The target, an HDIG domain-containing protein from Clostridiaceae (possibly a single domain of it): MNKMEIFDQLQNYLLNKKKPSQYIKNMMEDGKFNEEPFDVFLELRNTEQEKKFHPEGNVLNHTLMVVDEAAKVKDESSDVIVFMWAALLHDIGKSKTTIKRNNRWTSYDHDIVGKDLAERFLYKFGLDDDFVKKVSSLIRWHMQILYVNRNLPYANLKKMVSEVSIKDISLLSVCDRMGRGNLNDKDICDINKQNEYFVKKAQNEQKKLSFQM

The starting design, a 93-residue minibinder: MEPIAVRILRRFLEAAEDQPPEQRRRNRPLLEDLLRRKEQGSGKPTAEDRRRFRRTLRELGADEATVDSFVLLILYVDDDDRAAEILDEAEGR

Computed backbone of the complex, before any changes:
């Protein structure tokens, strides 16, 4: 298959399968991802994660679990195609940022790097700028829920809400948190509470911007 | 890869872009100077640097424990592994 046929098949699975991960794994085993630009997914398979937080293992395993969570809620998003591509590509930056430090795996700035890598990947398929920027903006901001819940000084809700819908980034952030192994009921409760706080803070920031119209 | 302190200062600069004009005019030069000093590996922090940076972090929404962590990380720590430990604790990792 040529690269456009592989892209179309991948997109079809993202949009139409209840559990896209199974079909995407089959594409990989069939060698569909062996050549540029899809070899980025092999790089994610080769990228380790800290097992305490990611018992599912490598970055690709995590990503495919997030895609399956995203498939469950995609119809709540503003644009199903944008949302599902954001879920698939959200951690692409980890292929370039993951290092072992102090006997732990870290991936600082993978959201910033991931925005650029996702744009480079998507532009290879003749997609318009608006679509590519919508996907890459979701990727850029997918860590904000962590920063907001910790009240970190580099949480940037004003810029986030100017670039993405609160609903879409909230859905993606919850899918990202849910796409992990060994979650118990307390973990799920904590994810929902952290999302509620995040949405409230983002909505407050959005109201401030509306008053400046 | 860049030192942790440099990467974090870039994030602070991005967050500061959206501050009210008075805060941005005050905070951006400080953050740019701190970034330059960290890139060069030079400069001893002054008491005024500490006071100004604490104010900047509060204006960016940090609580006092977070202010203390980033003051330590940016102004007083040179060892990148120690900086990573402070950052991970601040992020709840």
């Amino acid at each position: 298959m040529n690269k456009m046929e592989i892209f179309d098949q991948l997109q079809n699975y993202l949009l139409n399968k209840k559990k896209p991960s199974q079909y995407i794994k089959n594409m990989m085993e069939d060698g569909k991802f062996n050549e540029e630009p899809f070899d980025v997914f092999l790089e994610l398979r080769n990228t380790e994660q800290e097992k305490k937080f990611h018992p599912e293992g490598n970055v690709l395993n995590h990503t495919l679990m997030v895609v399956d969570e995203a498939a469950k809620v995609k119809d709540e998003s503003s644009d199903v195609i944008v949302f599902m591509w954001a879920a698939l590509l959200h951690d692409i930056g980890k292929s370039k940022t993951t290092i072992k430090r102090n006997n732990r795996w870290t991936s600082y700035d993978h959201d910033i790097v991931g925005k650029d890598l996702a744009e480079r990947f998507l532009y290879k398929f003749g997609l318009d700028d608006d679509f590519v920027k919508k996907v890459s903006s979701l990727i850029r901001w997918h860590m904000q829920i962590l920063y907001v819940n910790r009240n970190l000084p580099y949480a940037n809700l004003k810029k986030m809400v100017s670039e993405v819908s609160i609903k879409d980034i909230s859905l993606l952030s919850v899918c990202d948190r849910m796409g992990r192994g060994n979650l118990n009921d307390k973990d799920i409760c904590d994810i929902n509470k952290q999302n509620e706080y995040f949405v409230k803070k983002a909505q407050n920031e959005q109201k401030k911007l509306s008053f400046q119209m | 890869m860049e030192p942790i302190a440099v990467r974090i200062l870039r994030r602070f600069l991005e967050a500061a872009e959206d501050q009210p004009p008075e805060q941005r005019r005050r905070n951006r030069p400080l953050l740019e100077d701190l970034l330059r000093r960290k890139e060069q590996g030079s400069g001893k922090p002054t008491a005024e640097d500490r006071r100004r940076f604490r104010r900047t972090l509060r204006e960016l929404g940090a609580d006092e424990a977070t202010v203390d962590s980033f003051v330590l990380l940016i102004l007083y720590v040179d060892d990148d592994d120690r900086a990573a430990e402070i950052l991970d604790e601040a992020e709840g990792r």

The site on the target comprised a stretch from I99 to I112, with charged residues such as R101, D109 and D111, and another from R140 to K159, with a loop carrying L152, P153 and Y154. The binder laid its first and fifth helices across this surface, and residues in and between helices 3 and 4 gathered around the target's P153. All the structures here were computed, as were the effects on binding inferred from them, and nothing was measured. Each trial made one substitution in the template, meaning the best design up to that point.

The first trial was E39Q, in binder helix 2, where the glutamate had no lasting contact with the target. Benchmarked against the template, the variant ranked about equally for predicted binding. The glutamine made no contact either, so removing this charge apparently mattered little, and the template stayed as it was.

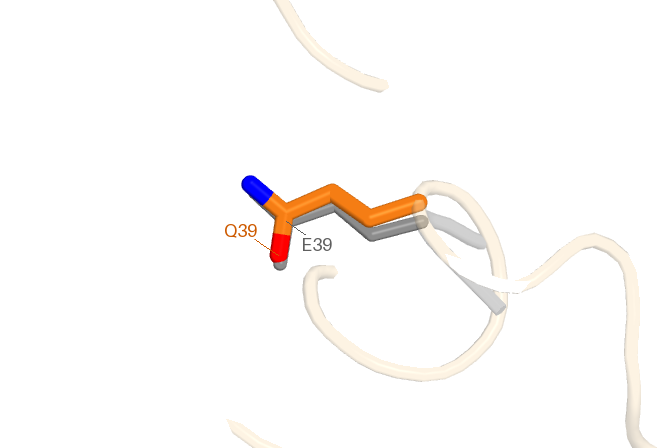
E39Q, with no target residue near enough to draw; in the close-ups the old side chain is gray, the new one orange and target residues blue. Only one of the repeated predictions is pictured each time, with dashes for its possible hydrogen bonds; the text goes by what most predictions agree on, which may be fewer bonds.

L72E replaced a leucine in helix 4 that also lay clear of the target. Carrying it, the binder was predicted to attach more firmly. The glutamate formed no steady contact of its own, and the one addition was that the binder's E14 now rested against the target's K159. The contacts do not really explain the gain, though an indirect effect on how the helices settled is possible. L72E went into the template.

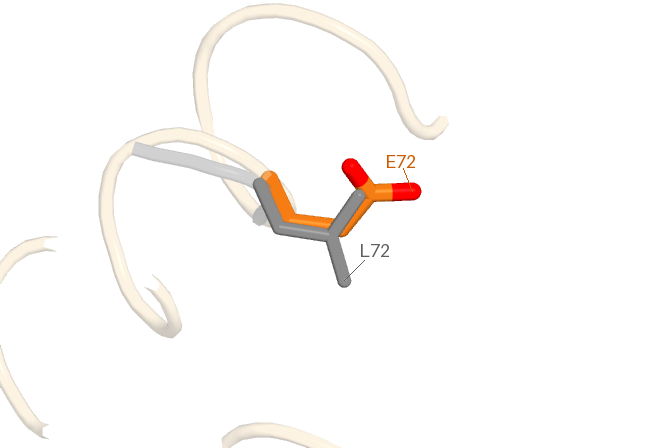
L72E, with no target residue close enough to be shown.

A62V enlarged an alanine in the loop between helices 3 and 4 that lay against the target's P153. In the model, this looked like a far worse binder than the template. The valine still touched P153, but other contacts shifted. The binder's D81 lost its salt bridge to the target's R101, and binder R7 came near that like-charged arginine, while binder R11 and D63 gained hydrogen bonds to target Y147 and N151, respectively. A branched side chain may have been too bulky here, nudging the whole binder. The alanine was kept.

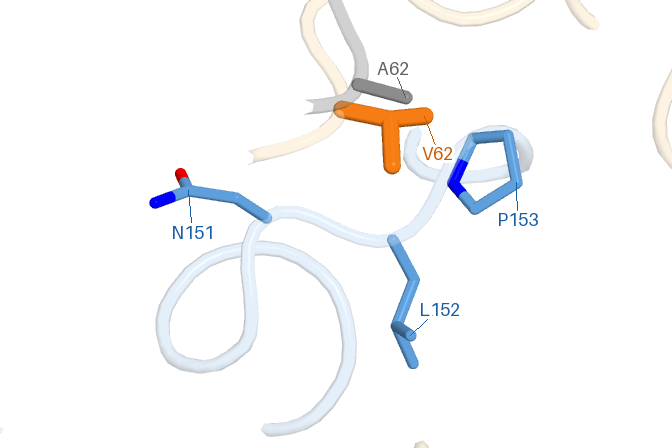
A62V beside the target's N151, L152 and P153.

Next came R11F, in helix 1. The arginine formed salt bridges with the target's D109 and D111, leaned on I112, Y147 and Y154, and sat near the like charge of R140. Set against the template, the variant ranked far lower for predicted binding. The phenylalanine touched D109, I112 and Y154, but the salt bridges and the Y147 contact were gone, as was the binder's M1 contact with target I99. Arginine offers a long aliphatic stem for packing and a charged tip for carboxylates, and the ring probably replaced only the stem. R11 stayed.

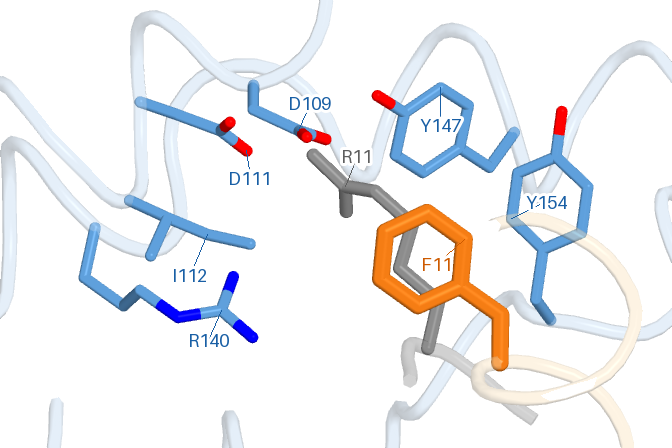
R11F among the target's D109, D111, I112, R140, Y147 and Y154.

D18S lay further along helix 1, where the aspartate rested on the target's K158 and made a backbone hydrogen bond to it. With serine, the binder was expected to hold the target more firmly. Both K158 contacts survived, and the serine added a hydrogen bond to the target's N156. The aspartate had formed no salt bridge with the lysine, so a small hydroxyl that found a partner was plausibly worth more than the charge. D18S joined L72E in the template.

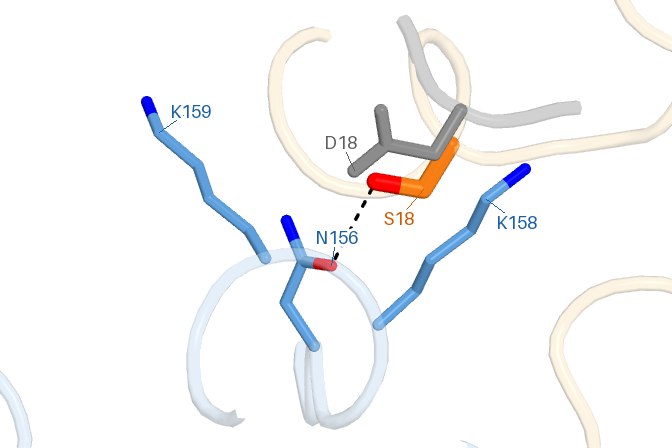
D18S with the target's N156, K158 and K159.

F70V changed a helix 4 phenylalanine that lay against the target's P153 and Y154. The modelled variant looked like a much poorer binder than the template. Valine only grazed P153 and no longer reached Y154, and the binder's E91 lost touch with target L152. New contacts elsewhere, including binder T66 against L152, did not compensate. The likely reason is that proline and tyrosine rings pack well against a broad aromatic face, which valine cannot supply. The template kept F70.

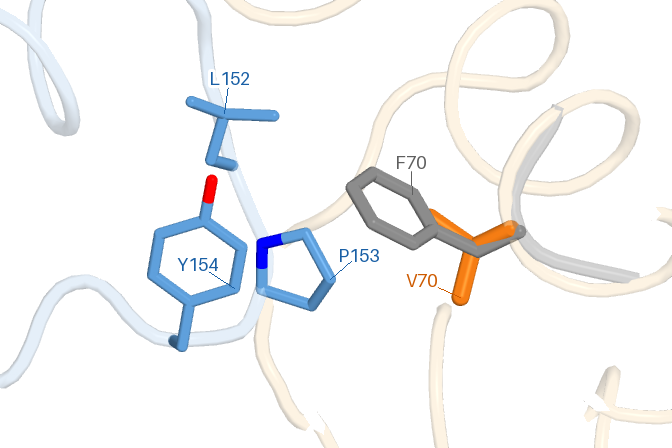
F70V next to the target's L152, P153 and Y154.

R7Y exchanged a helix 1 arginine that lay along the target's Y108 and formed a salt bridge with D109. Compared with the template, it ranked lower for predicted binding. The tyrosine touched D109 but not Y108. Helix 5 also loosened, with binder D81 losing its bonds to the target's R101 and N102, and binder A84 leaving R101. The rigid ring may have disturbed the way helices 1 and 5 met this stretch of the target together. The substitution was not taken forward.

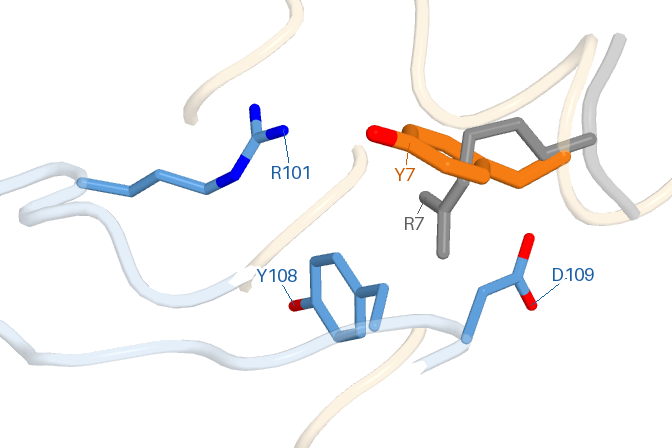
R7Y near the target's R101, Y108 and D109.

E89R reversed a charge in helix 5, at a residue whose link to the target was a backbone hydrogen bond to R150. The binder was predicted to attach about as firmly as before. That bond persisted with arginine, as one might expect of a contact that does not use the side chain. The template was unchanged.

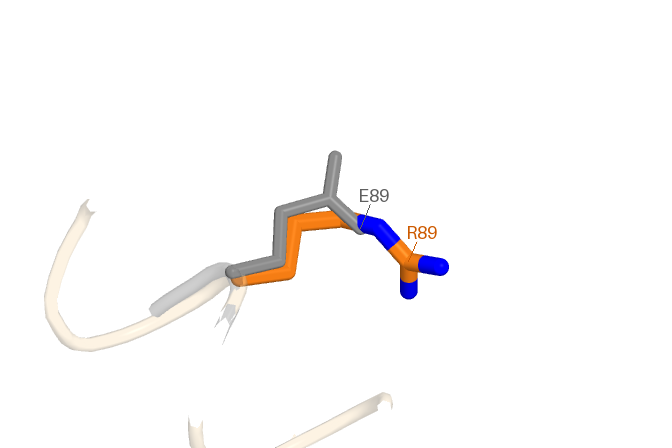
E89R, with no target residue within drawing range.

R7I returned to the binder arginine that met the target's Y108 and D109. In the prediction, it looked like neither a better nor a worse binder than the template. Isoleucine merely brushed those residues, and the binder's R11 lost its D111 salt bridge and I112 contact, while also moving away from the like-charged R140. The salt bridge from position 7 therefore seemed dispensable, which suggests that tyrosine's trouble had been its size or shape more than the missing charge. R7 remained in the template.

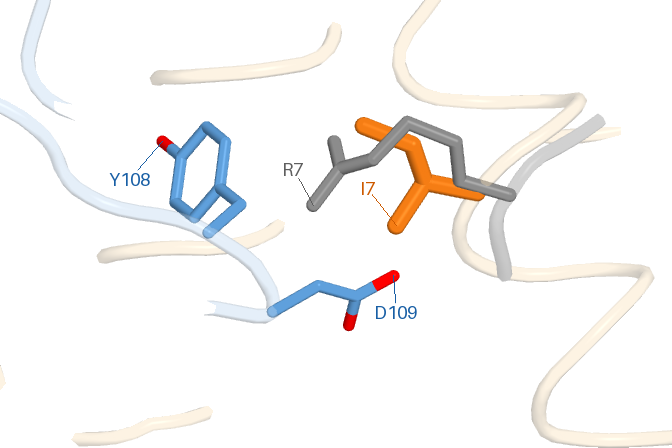
R7I alongside the target's Y108 and D109.

E91P fell near the end of helix 5, where the glutamate touched the target's L152 and hydrogen-bonded to Y154. Benchmarked against the template, it ranked far lower for predicted binding. The proline lost both contacts and only skimmed R150, and the binder's E89 gave up its backbone bond to that arginine. Proline has no polar side chain to offer the tyrosine and no amide hydrogen to continue a helix, so it probably both removed an anchor and distorted the last turn. It was set aside.

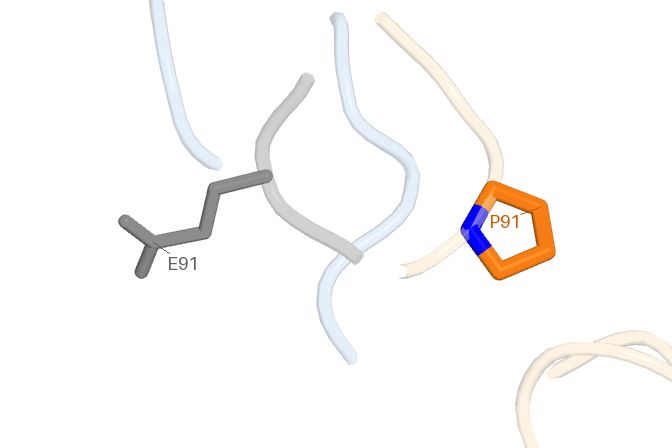
E91P, with the old binder laid onto the new pose and no target residue near enough to draw.

F12M replaced a helix 1 phenylalanine that sat against the target's P153 and Y154. Carrying methionine, the binder was expected to attach more firmly. The new side chain kept P153 but not Y154, while the binder's A15 gained contact with target N156 and its A62 left P153. A slimmer, more flexible hydrophobic group may have let helix 1 settle better against the loop, though the contacts alone do not establish that. F12M was added to the template.

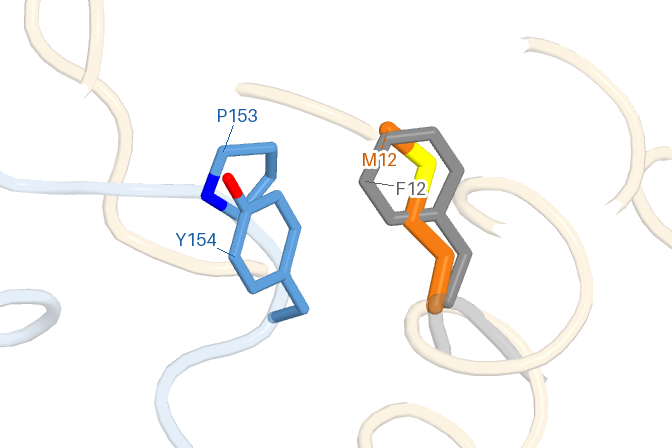
F12M with the target's P153 and Y154.

E85I altered a helix 5 glutamate that only brushed the target's N102. The modelled variant looked about as good a binder as the template. Isoleucine touched N102 just as lightly, and the binder's R7 drew near the target's R101, a like charge. There was apparently little here for a hydrophobic side chain to bury itself against, and the glutamate was retained.

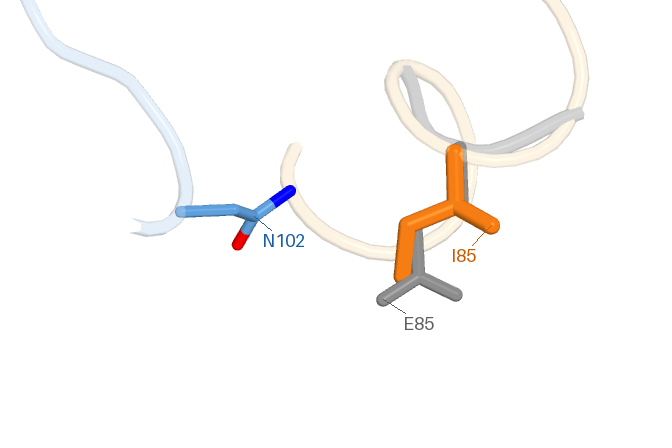
E85I beside the target's N102.

E85Q tested the same glutamate, with its glancing contact to the target's N102. It ranked level with the template for predicted binding. Glutamine kept that faint contact and changed nothing else. With acidic, hydrophobic and neutral polar side chains faring alike, the position seemed peripheral, and the template stood.

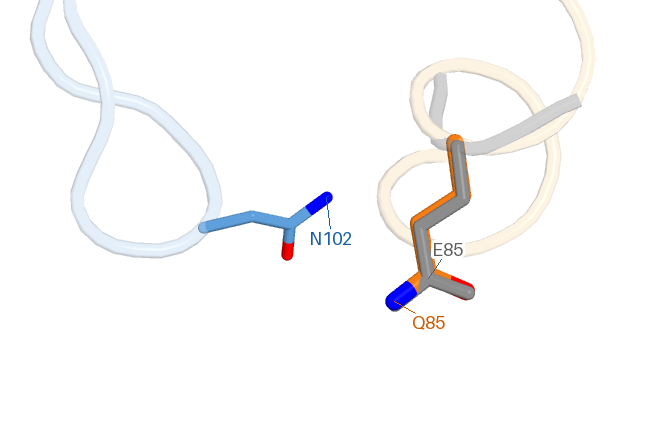
E85Q, also shown with the target's N102.

L13M changed a helix 1 leucine that made no persistent contact with the target. The binder was predicted to hold on with about equal firmness. Methionine stayed out of the interface too, and this conservative exchange presumably left the helix much as it was. It was not adopted.

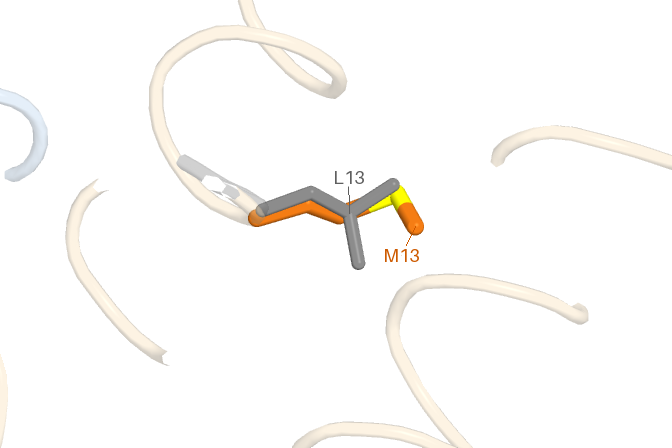
L13M, with no target residue close enough to appear.

E91Q revisited the binder glutamate that touched the target's L152 and hydrogen-bonded to Y154. By prediction, it looked like neither a stronger nor a weaker binder than the template. Glutamine lost the L152 contact but kept the bond to Y154, and the binder's R7 and A84 gained hydrogen bonds to the target's Y108. Taken with the proline result, this suggests that the hydrogen bond, an intact helix or both mattered more than the charge. E91 stayed.

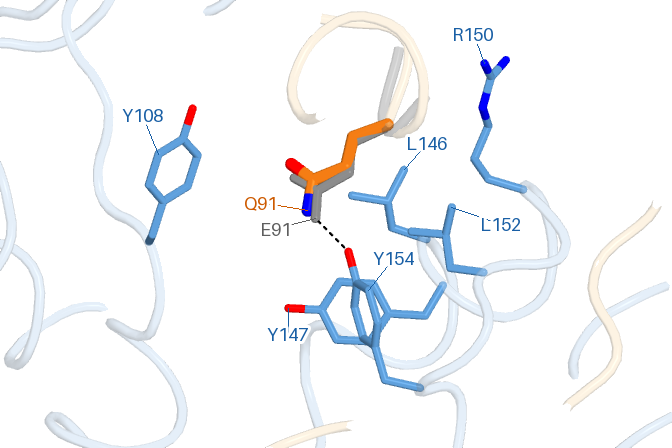
E91Q among the target's Y108, L146, Y147, R150, L152 and Y154.

The best design overall carried F12M, D18S and L72E. It ranked far above the starting design for predicted binding, and its interface was modelled with confidence.

Its sequence: MEPIAVRILRRMLEAAESQPPEQRRRNRPLLEDLLRRKEQGSGKPTAEDRRRFRRTLRELGADEATVDSFVELILYVDDDDRAAEILDEAEGR

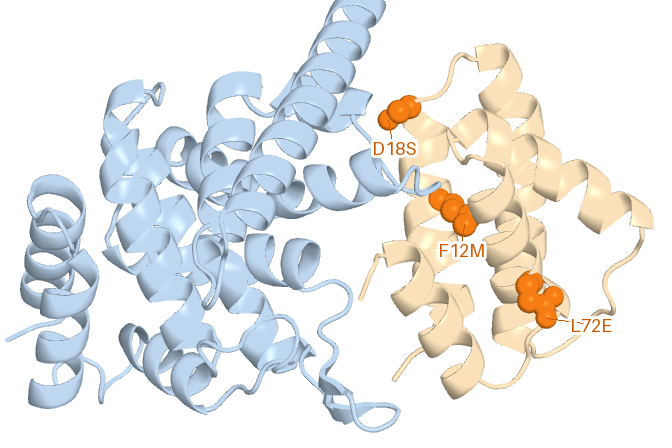
The whole final complex, with the target pale blue, the binder pale orange and the side chains that differ from the start as orange spheres.

The predictions favor a binder that fits a hydrophobic surface around the target's L152, P153 and Y154. That meant a large aromatic at binder position 70, flexible methionine in preference to phenylalanine at 12, and a small residue at 62. The binder's I8, L57 and L60 completed this surface but were not tested. Beside it, the models favor arginine at 11, facing the target's acidic D109 and D111, and serine at 18, reaching N156. Position 91 suited a helix-compatible side chain that can hydrogen-bond to Y154, whether glutamate or glutamine. Glutamate at 72 was also favored, for reasons the contacts left unclear.

Binder positions 13, 39, 85 and 89 tolerated the substitutions tried, and position 7 accepted isoleucine. The predictions argue against aromatic rings at 7 and 11, valine in place of either the small A62 or the large F70, and proline at 91.